# Mutations in a nanobody against a Hymenobacter CBM-cenC domain-containing protein

The target was a CBM-cenC domain-containing protein from Hymenobacter.

Target sequence: MHLNKLTGLWAALGLLALSACTSAPENAAPDARYFTTNDFESVVGWETEGLSITDEHAHSGRLAVRVNKDREYGHTYDRALSQLSPRAIPAIEAEGWVYLAGPGSTGALVVQVVQGSGADFKVLYSQQLNLTDRVKDYGSWQQVQWKAPLTANLPADAHLRFFLWRNNATEPLYLDDIRLRIAE

Starting nanobody, numbered sequentially along the chain: QVQLQESGGGLVQAGGSLRLSCTYSGQAFQFYTMGWFRQAPGKERETVATISSGGGTTQYADAVKGRFTISRDNAKDTVYLEMNSLKPEDTAVYYCASRHLLPRDRSFPNWGQGTQVTVSS

Predicted structure:
Amino acid sequence: MHLNKLTGLWAALGLLALSACTSAPENAAPDARYFTTNDFESVVGWETEGLSITDEHAHSGRLAVRVNKDREYGHTYDRALSQLSPRAIPAIEAEGWVYLAGPGSTGALVVQVVQGSGADFKVLYSQQLNLTDRVKDYGSWQQVQWKAPLTANLPADAHLRFFLWRNNATEPLYLDDIRLRIAE
Amino acid sequence: QVQLQESGGGLVQAGGSLRLSCTYSGQAFQFYTMGWFRQAPGKERETVATISSGGGTTQYADAVKGRFTISRDNAKDTVYLEMNSLKPEDTAVYYCASRHLLPRDRSFPNWGQGTQVTVSS
Repeated sequence: MHLNKLTGLWAALGLLALSACTSAPENAAPDARYFTTNDFESVVGWETEGLSITDEHAHSGRLAVRVNKDREYGHTYDRALSQLSPRAIPAIEAEGWVYLAGPGSTGALVVQVVQGSGADFKVLYSQQLNLTDRVKDYGSWQQVQWKAPLTANLPADAHLRFFLWRNNATEPLYLDDIRLRIAE
Repeated sequence: QVQLQESGGGLVQAGGSLRLSCTYSGQAFQFYTMGWFRQAPGKERETVATISSGGGTTQYADAVKGRFTISRDNAKDTVYLEMNSLKPEDTAVYYCASRHLLPRDRSFPNWGQGTQVTVSS
């Protein structure tokens, strides 16, 4: 009789343990290896100059970034290097999906490090991936992965920028589901 | 720091031609929008022509359309203004200017010292 009452208390404590062990399904959490991810679904209205977000094509969801004759560059990532790492960053790795409308989609992914404003503005570092060199299957989403090695001695208060660039493209190109990480 | 240096100005008779050059000192010239501007005596400075960061888009003032051509050579960090069929009204100091494509302010923060173009009648 007393063991059943103690078993009841044990069952109540066991129920608390079972509640703590309710292994919720592995829900999608941001991948911690990447310091930013963007599917461009939540950024409508955040651009201060003409819209680069479009619903013409999307890899995921409904929206992607487009550059074309009317828009030279896409929605841009911009952060101080010191906001990404307390130490020098050896490289930036980008992974994402691109859609090239045709062989005239001669744009690029760009990584830059910039400093200053107005007349004191300068580019300290710039690398680009020319997308028609990498992607030959037009009219479909293609995954790209690109590592941009940074130079040494970049100031910590300089800003990393990442964007899709039209360059001289005569046909549109799109970016979706971009994610960035620090790499070796 | 970014510096711009114009050259190629001078005295020319009406109907003649000149080619202006502007060299850019700095990094990543291909990511800059470049422009030519002019200021005639007693007048405000006006836009003559612009060329986009990739060279894919050019724009011209109505007064120079069909006579002037803006171009760029990204291997030489240089922008050009080819001026044909010059008129006395084209007499001005011509300035080169640059802005990075990402600053969404359309103002040009960097300017050259200018080169004089004088067109005699």

All structures, and each mutation's effect on binding, were computed rather than measured.

## L102I

L102I was predicted to destabilize the complex strongly. In CDR3, L102 had packed against target Y73, R161 and F163, whereas the mutant could not be placed reliably on the target. Isoleucine is similarly hydrophobic but branches closer to the backbone; no contacts were available to explain so large an effect.

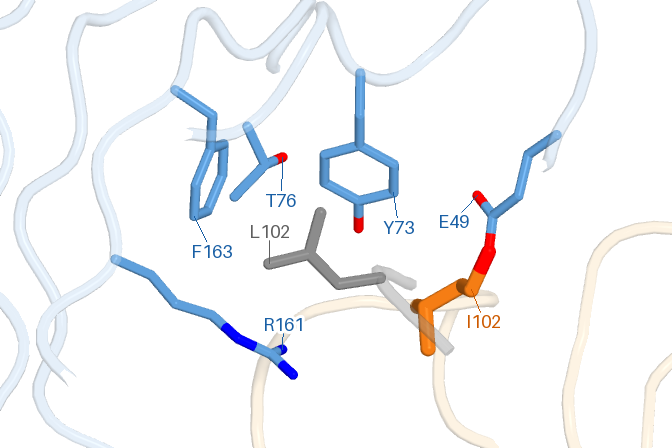
L102I, with the old side chain in gray, the new one in orange, and target E49, Y73, T76, R161 and F163 in blue. The close-ups each come from a single predicted structure, whose polar contacts are dashed; some don't hold up in repeat predictions, and the text doesn't count them.

## S53Y

A large destabilization was also predicted for S53Y. This CDR2 serine had formed a hydrogen bond with target W165, and the mutant had no dependable binding pose. A tyrosine ring probably could not fit where the small hydroxyl had sat.

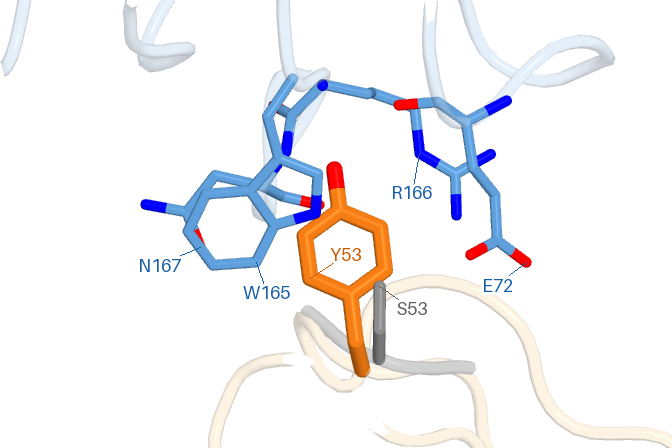
S53Y laid onto the earlier design's pose, beside target E72, W165, R166 and N167.

## L102F/R104S

L102F/R104S left predicted stability essentially unchanged and was not kept. F102 retained leucine's contacts with target Y73, R161 and F163 and added T76, suggesting room for an aromatic ring. Binder residue 104 only grazed target E49 as either arginine or serine, while binder Y32 lost contact with target V123.

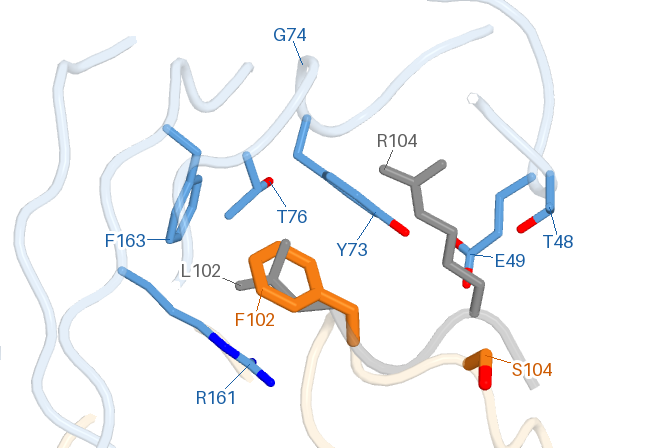
L102F/R104S with target residues including E49, Y73, T76, R161 and F163.

## G56L

G56L was predicted to stabilize the complex, and this mutant became the best design so far. The CDR2 glycine had made no persistent contact, but leucine lay against target K69, R166 and N168. Although polar, these residues have methylene groups that a hydrophobic side chain can cover, which may explain the gain. The backbone of binder S53 also acquired a hydrogen bond to target E72.

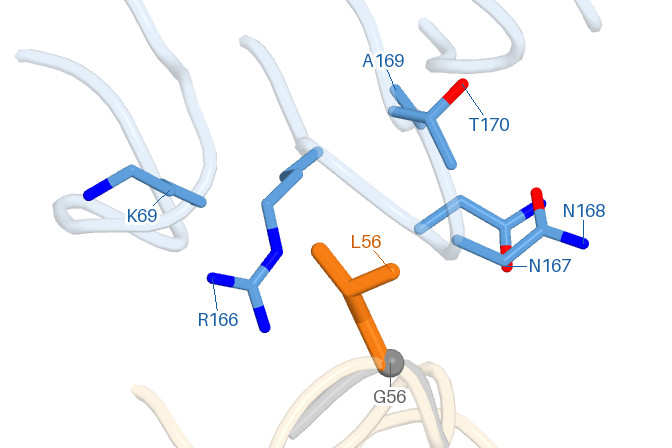
G56L with target K69 and the loop from R166 to T170.

## F31I

Added to the G56L design, F31I was predicted to destabilize the complex severely. F31 in CDR1 had rested on a hydrophobic patch formed by target V110, F163 and W165. The mutant yielded no reliable pose, suggesting that a smaller, branched side chain could not replace the flat ring.

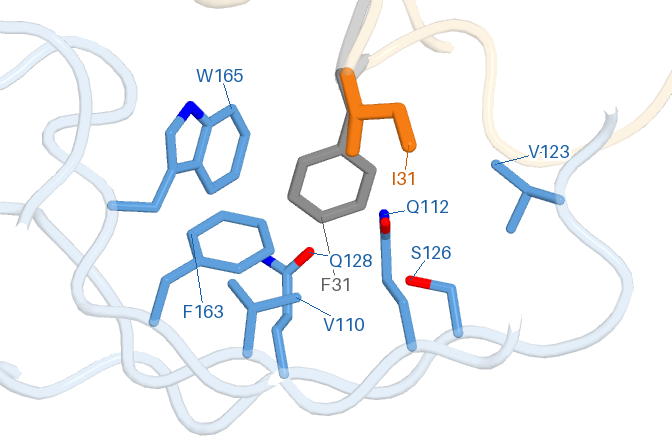
F31I laid onto the earlier design's pose, with target residues including V110, F163 and W165.

## L102R/N110R

L102R/N110R was strongly destabilizing in the prediction, with no trustworthy binding geometry. Binder N110 had only brushed target A119, whereas L102 had contacted target Y73, R161 and F163. A positive charge among those rings and beside R161 was a plausible cause, although neither mutation was tested alone.

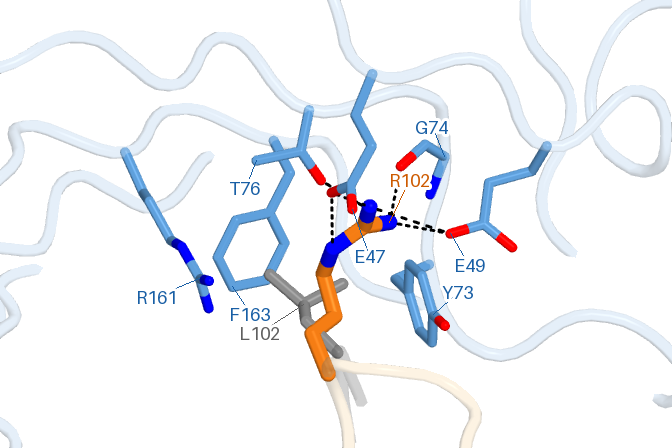
L102R with target residues including E49, Y73, R161 and F163.

## L102I/R104A

L102I/R104A was predicted to stabilize the complex, and both mutations joined G56L in the best design so far. I102 preserved the packing against target Y73, R161 and F163. Where R104 had scarcely reached target E49, A104 made a backbone hydrogen bond to target Y73, and binder P103 now packed against E49.

Removing the long arginine may have let CDR3 settle closer. L102I alone had fared very poorly in the starting design, so its effect appeared to depend on context. R104A was never isolated, however, and G56L was now present too.

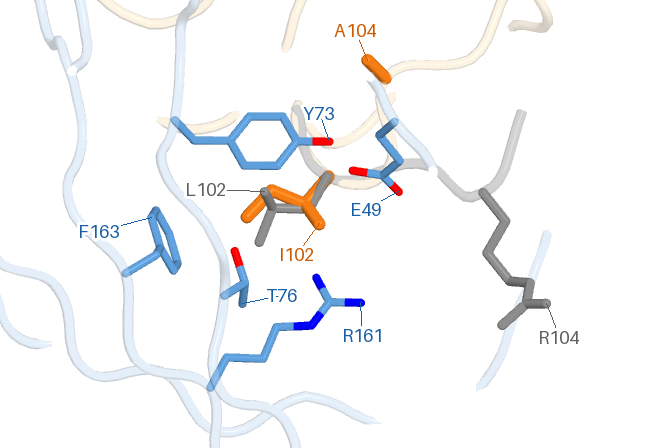
L102I/R104A with target E49, Y73, T76, R161 and F163.

## Y32P/I102V

For Y32P/I102V, the prediction was a sharp destabilization with no credible pose. Binder Y32 had contacted target V123, and I102 had contacted target Y73, R161 and F163. Proline may have distorted CDR1, the shorter valine may have underfilled its site, or both.

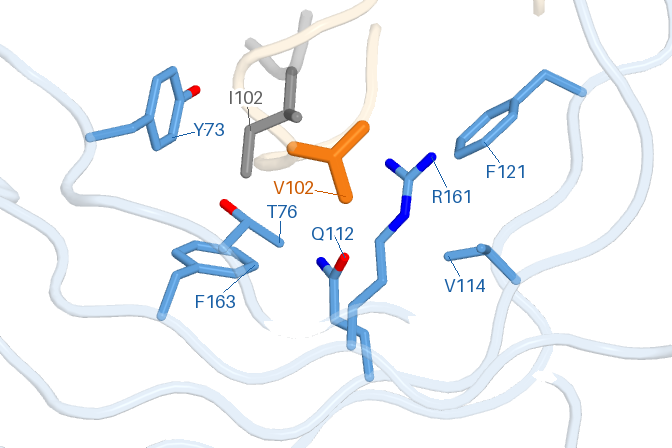
I102V with target residues including Y73, T76, R161 and F163.

## H100Y

H100Y stabilized the modelled complex and was carried forward with G56L/L102I/R104A. Like histidine, this CDR3 tyrosine formed a hydrogen bond with target Q112 and packed against F121, but it also packed against target Q112 and V123. The larger ring apparently covered more surface while keeping a polar partner for Q112. Binder Y32 gave up its own contact with V123.

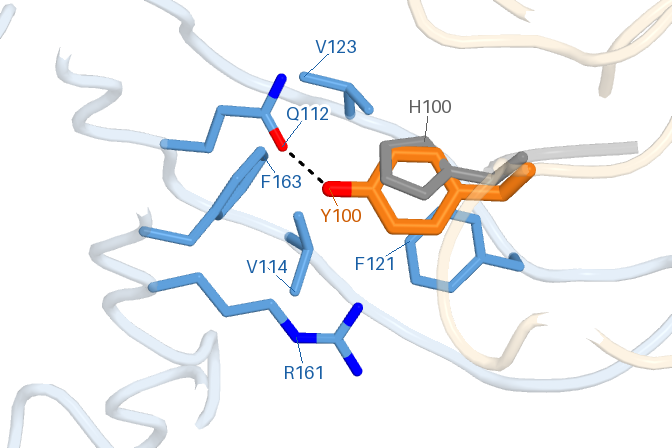
H100Y with target residues including Q112, V114, F121 and V123.

## S53N

S53N was predicted to destabilize the complex greatly. Serine had formed hydrogen bonds with target E72 and W165, and its backbone also bonded to E72. Asparagine bonded to and packed against E72 but lost the backbone and W165 bonds.

Nearby, binder S52 lost its bond to target R166, and L56 left target K69 and R166, suggesting that the larger side chain shifted CDR2. New contacts from binder Q27, Y32 and G54 did not compensate.

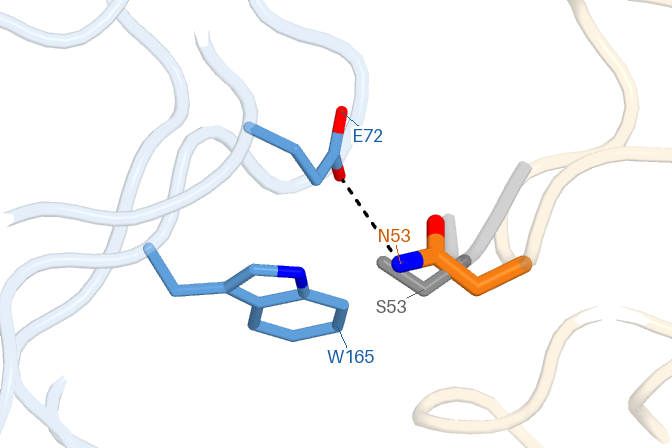
S53N with target E72 and W165.

## L56G/I102F

L56G/I102F destabilized the predicted complex. Restoring glycine removed leucine's packing against target K69, R166, N168 and A169, leaving only glancing contacts. F102 kept target Y73 and F163 and added T76 and R161, the latter no longer contacted by I102 in the best design so far. Given the earlier benefit of G56L, losing that leucine was the likelier cause.

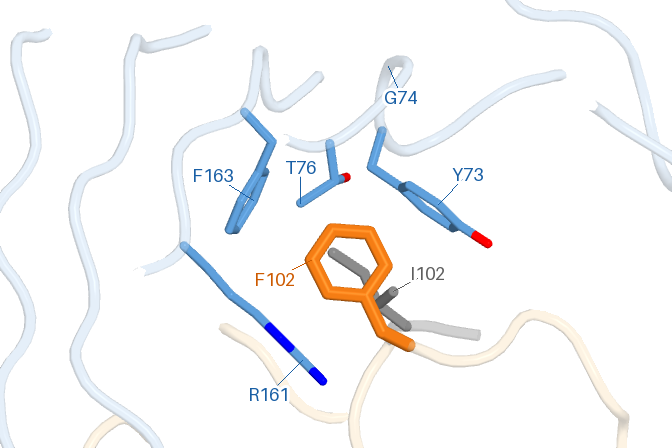
I102F with target Y73, G74, T76, R161 and F163.

## F31G

Severe destabilization was computed for F31G. Glycine removed the whole side chain that had covered target V110, F163 and W165, and no reliable pose emerged. Together with F31I, this pointed to the ring as an anchor of the interface.

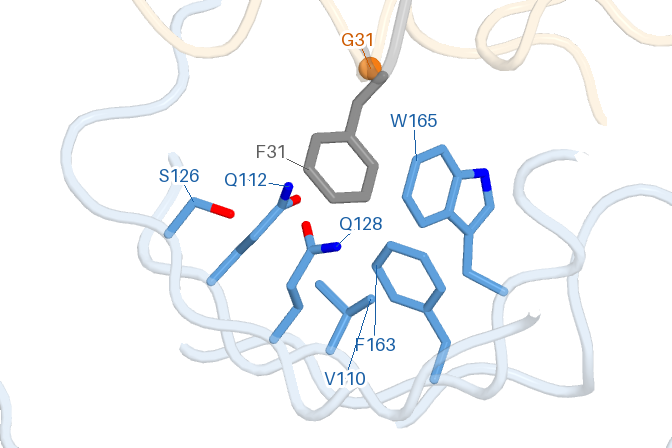
F31G laid onto the earlier design's pose, with target residues including V110, F163 and W165.

## L101T

L101T was predicted to destabilize the complex strongly. The CDR3 leucine had spanned target Y73 and F163, whereas threonine contacted E72 and Y73. Binder A104 also lost its backbone hydrogen bond to target Y73. The shorter, more polar side chain probably failed to bridge the aromatic rings and unsettled the adjoining loop.

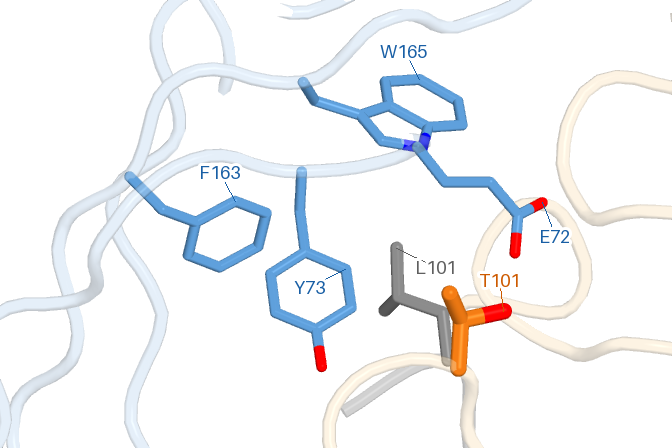
L101T with target E72, Y73, F163 and W165.

## G54F

With G54F, the modelled complex was greatly destabilized. This CDR2 glycine had lain at the edge of contact with target W165, N167 and N168. Phenylalanine packed against them, and binder T57 and I102 gained contacts. However, binder S53 lost its hydrogen bond to target W165, and L56 left target K69 and A169. The ring apparently made room by displacing its neighbours.

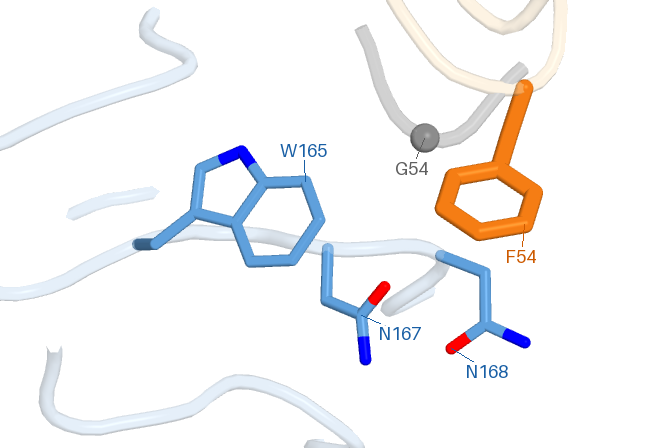
G54F with target W165, N167 and N168.

## G54N/L56D

G54N/L56D was predicted to be highly destabilizing. N54 formed a hydrogen bond with the backbone of target N167, but D56 made no lasting contact where leucine had packed, despite the positive charges of target K69 and R166. Binder S52 and S53 lost their bonds to target R166 and W165, respectively, and L101 left target F163. New contacts from binder Q27 and Y32 did not offset these losses.

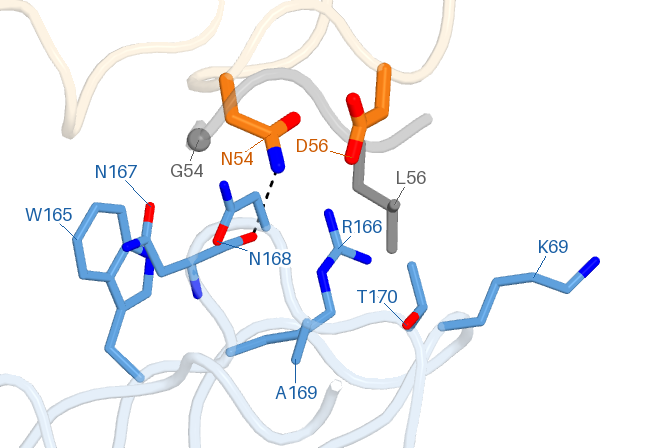
G54N/L56D with target K69 and residues W165 to T170.

## G54E

G54E was predicted to destabilize the complex. Unlike glycine, glutamate formed a salt bridge with target R166, made a backbone hydrogen bond to N168, and packed against E72, N167 and N168. It also brought negative charge close to target E72. Binder Q30 and S53 lost their interactions with target W165, and L56 left target K69. Every mutant at position 54 lost the S53 bond to W165, suggesting that crowding or altered backbone geometry mattered beyond any repulsion.

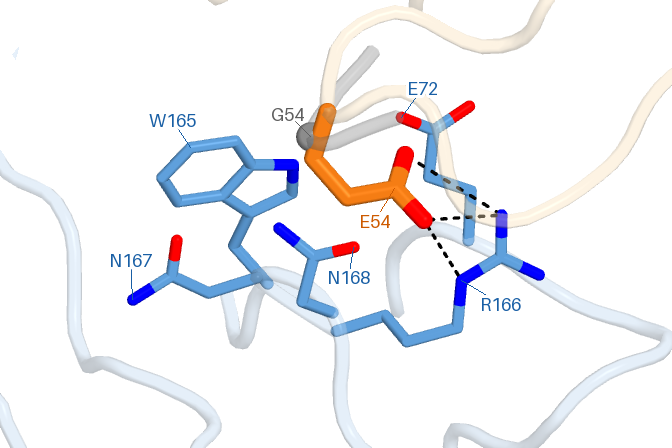
G54E with target E72, W165, R166, N167 and N168.

## S52Q/P109F

The prediction for S52Q/P109F was a destabilized complex. In CDR2, Q52 kept serine's hydrogen bond to target R166 and added packing against E72. In CDR3, F109 contacted target G118 and A119, just as proline had. Binder L56 lost contact with target A169, but the contacts did not clearly explain the result or implicate either mutation.

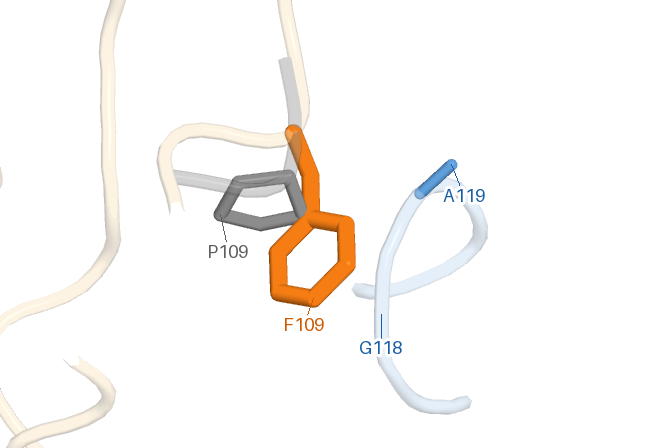
P109F with target G118 and A119.

## G56L/H100Y/L102I/R104A

The best design overall carried G56L/H100Y/L102I/R104A. Together, these mutations were predicted to stabilize the complex greatly relative to the starting nanobody, and the interface was modelled with confidence.

Final sequence: QVQLQESGGGLVQAGGSLRLSCTYSGQAFQFYTMGWFRQAPGKERETVATISSGGLTTQYADAVKGRFTISRDNAKDTVYLEMNSLKPEDTAVYYCASRYLIPADRSFPNWGQGTQVTVSS

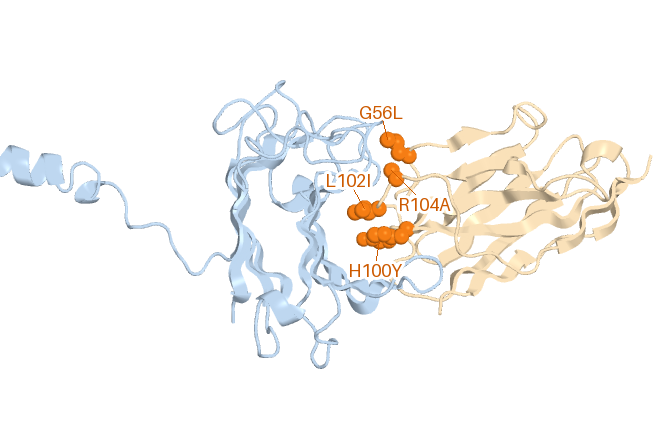
The final complex, with the target in pale blue, the binder in pale orange and the mutated side chains as orange spheres.

## What the predictions favored

The predictions favored hydrophobic cover for the target's aromatic surface. Binder F31 needed its ring over target V110, F163 and W165, while L101 and I102 met target Y73 and F163. Position 102 accepted leucine, phenylalanine or isoleucine, depending on context. Tyrosine at binder position 100 combined a hydrogen bond to target Q112 with packing against F121 and V123. Alanine at 104, paired with I102, accompanied a backbone bond to target Y73.

In CDR2, small residues were favored beside a hydrophobic one: S52 and S53 for hydrogen bonds to target R166, E72 and W165, glycine at 54, and leucine at 56 against target K69 and the loop from R166 to A169.

The changes to avoid were shrinking F31, making L101 shorter and polar, and enlarging S53 or G54. Mutants with a charge at 56 or 102, or with Y32P/I102V, also fared very poorly, although these were tested only as paired mutations. New contacts, even a salt bridge, did not improve predicted binding when they came at the expense of the S53 hydrogen bond to target W165 and the packing of L56.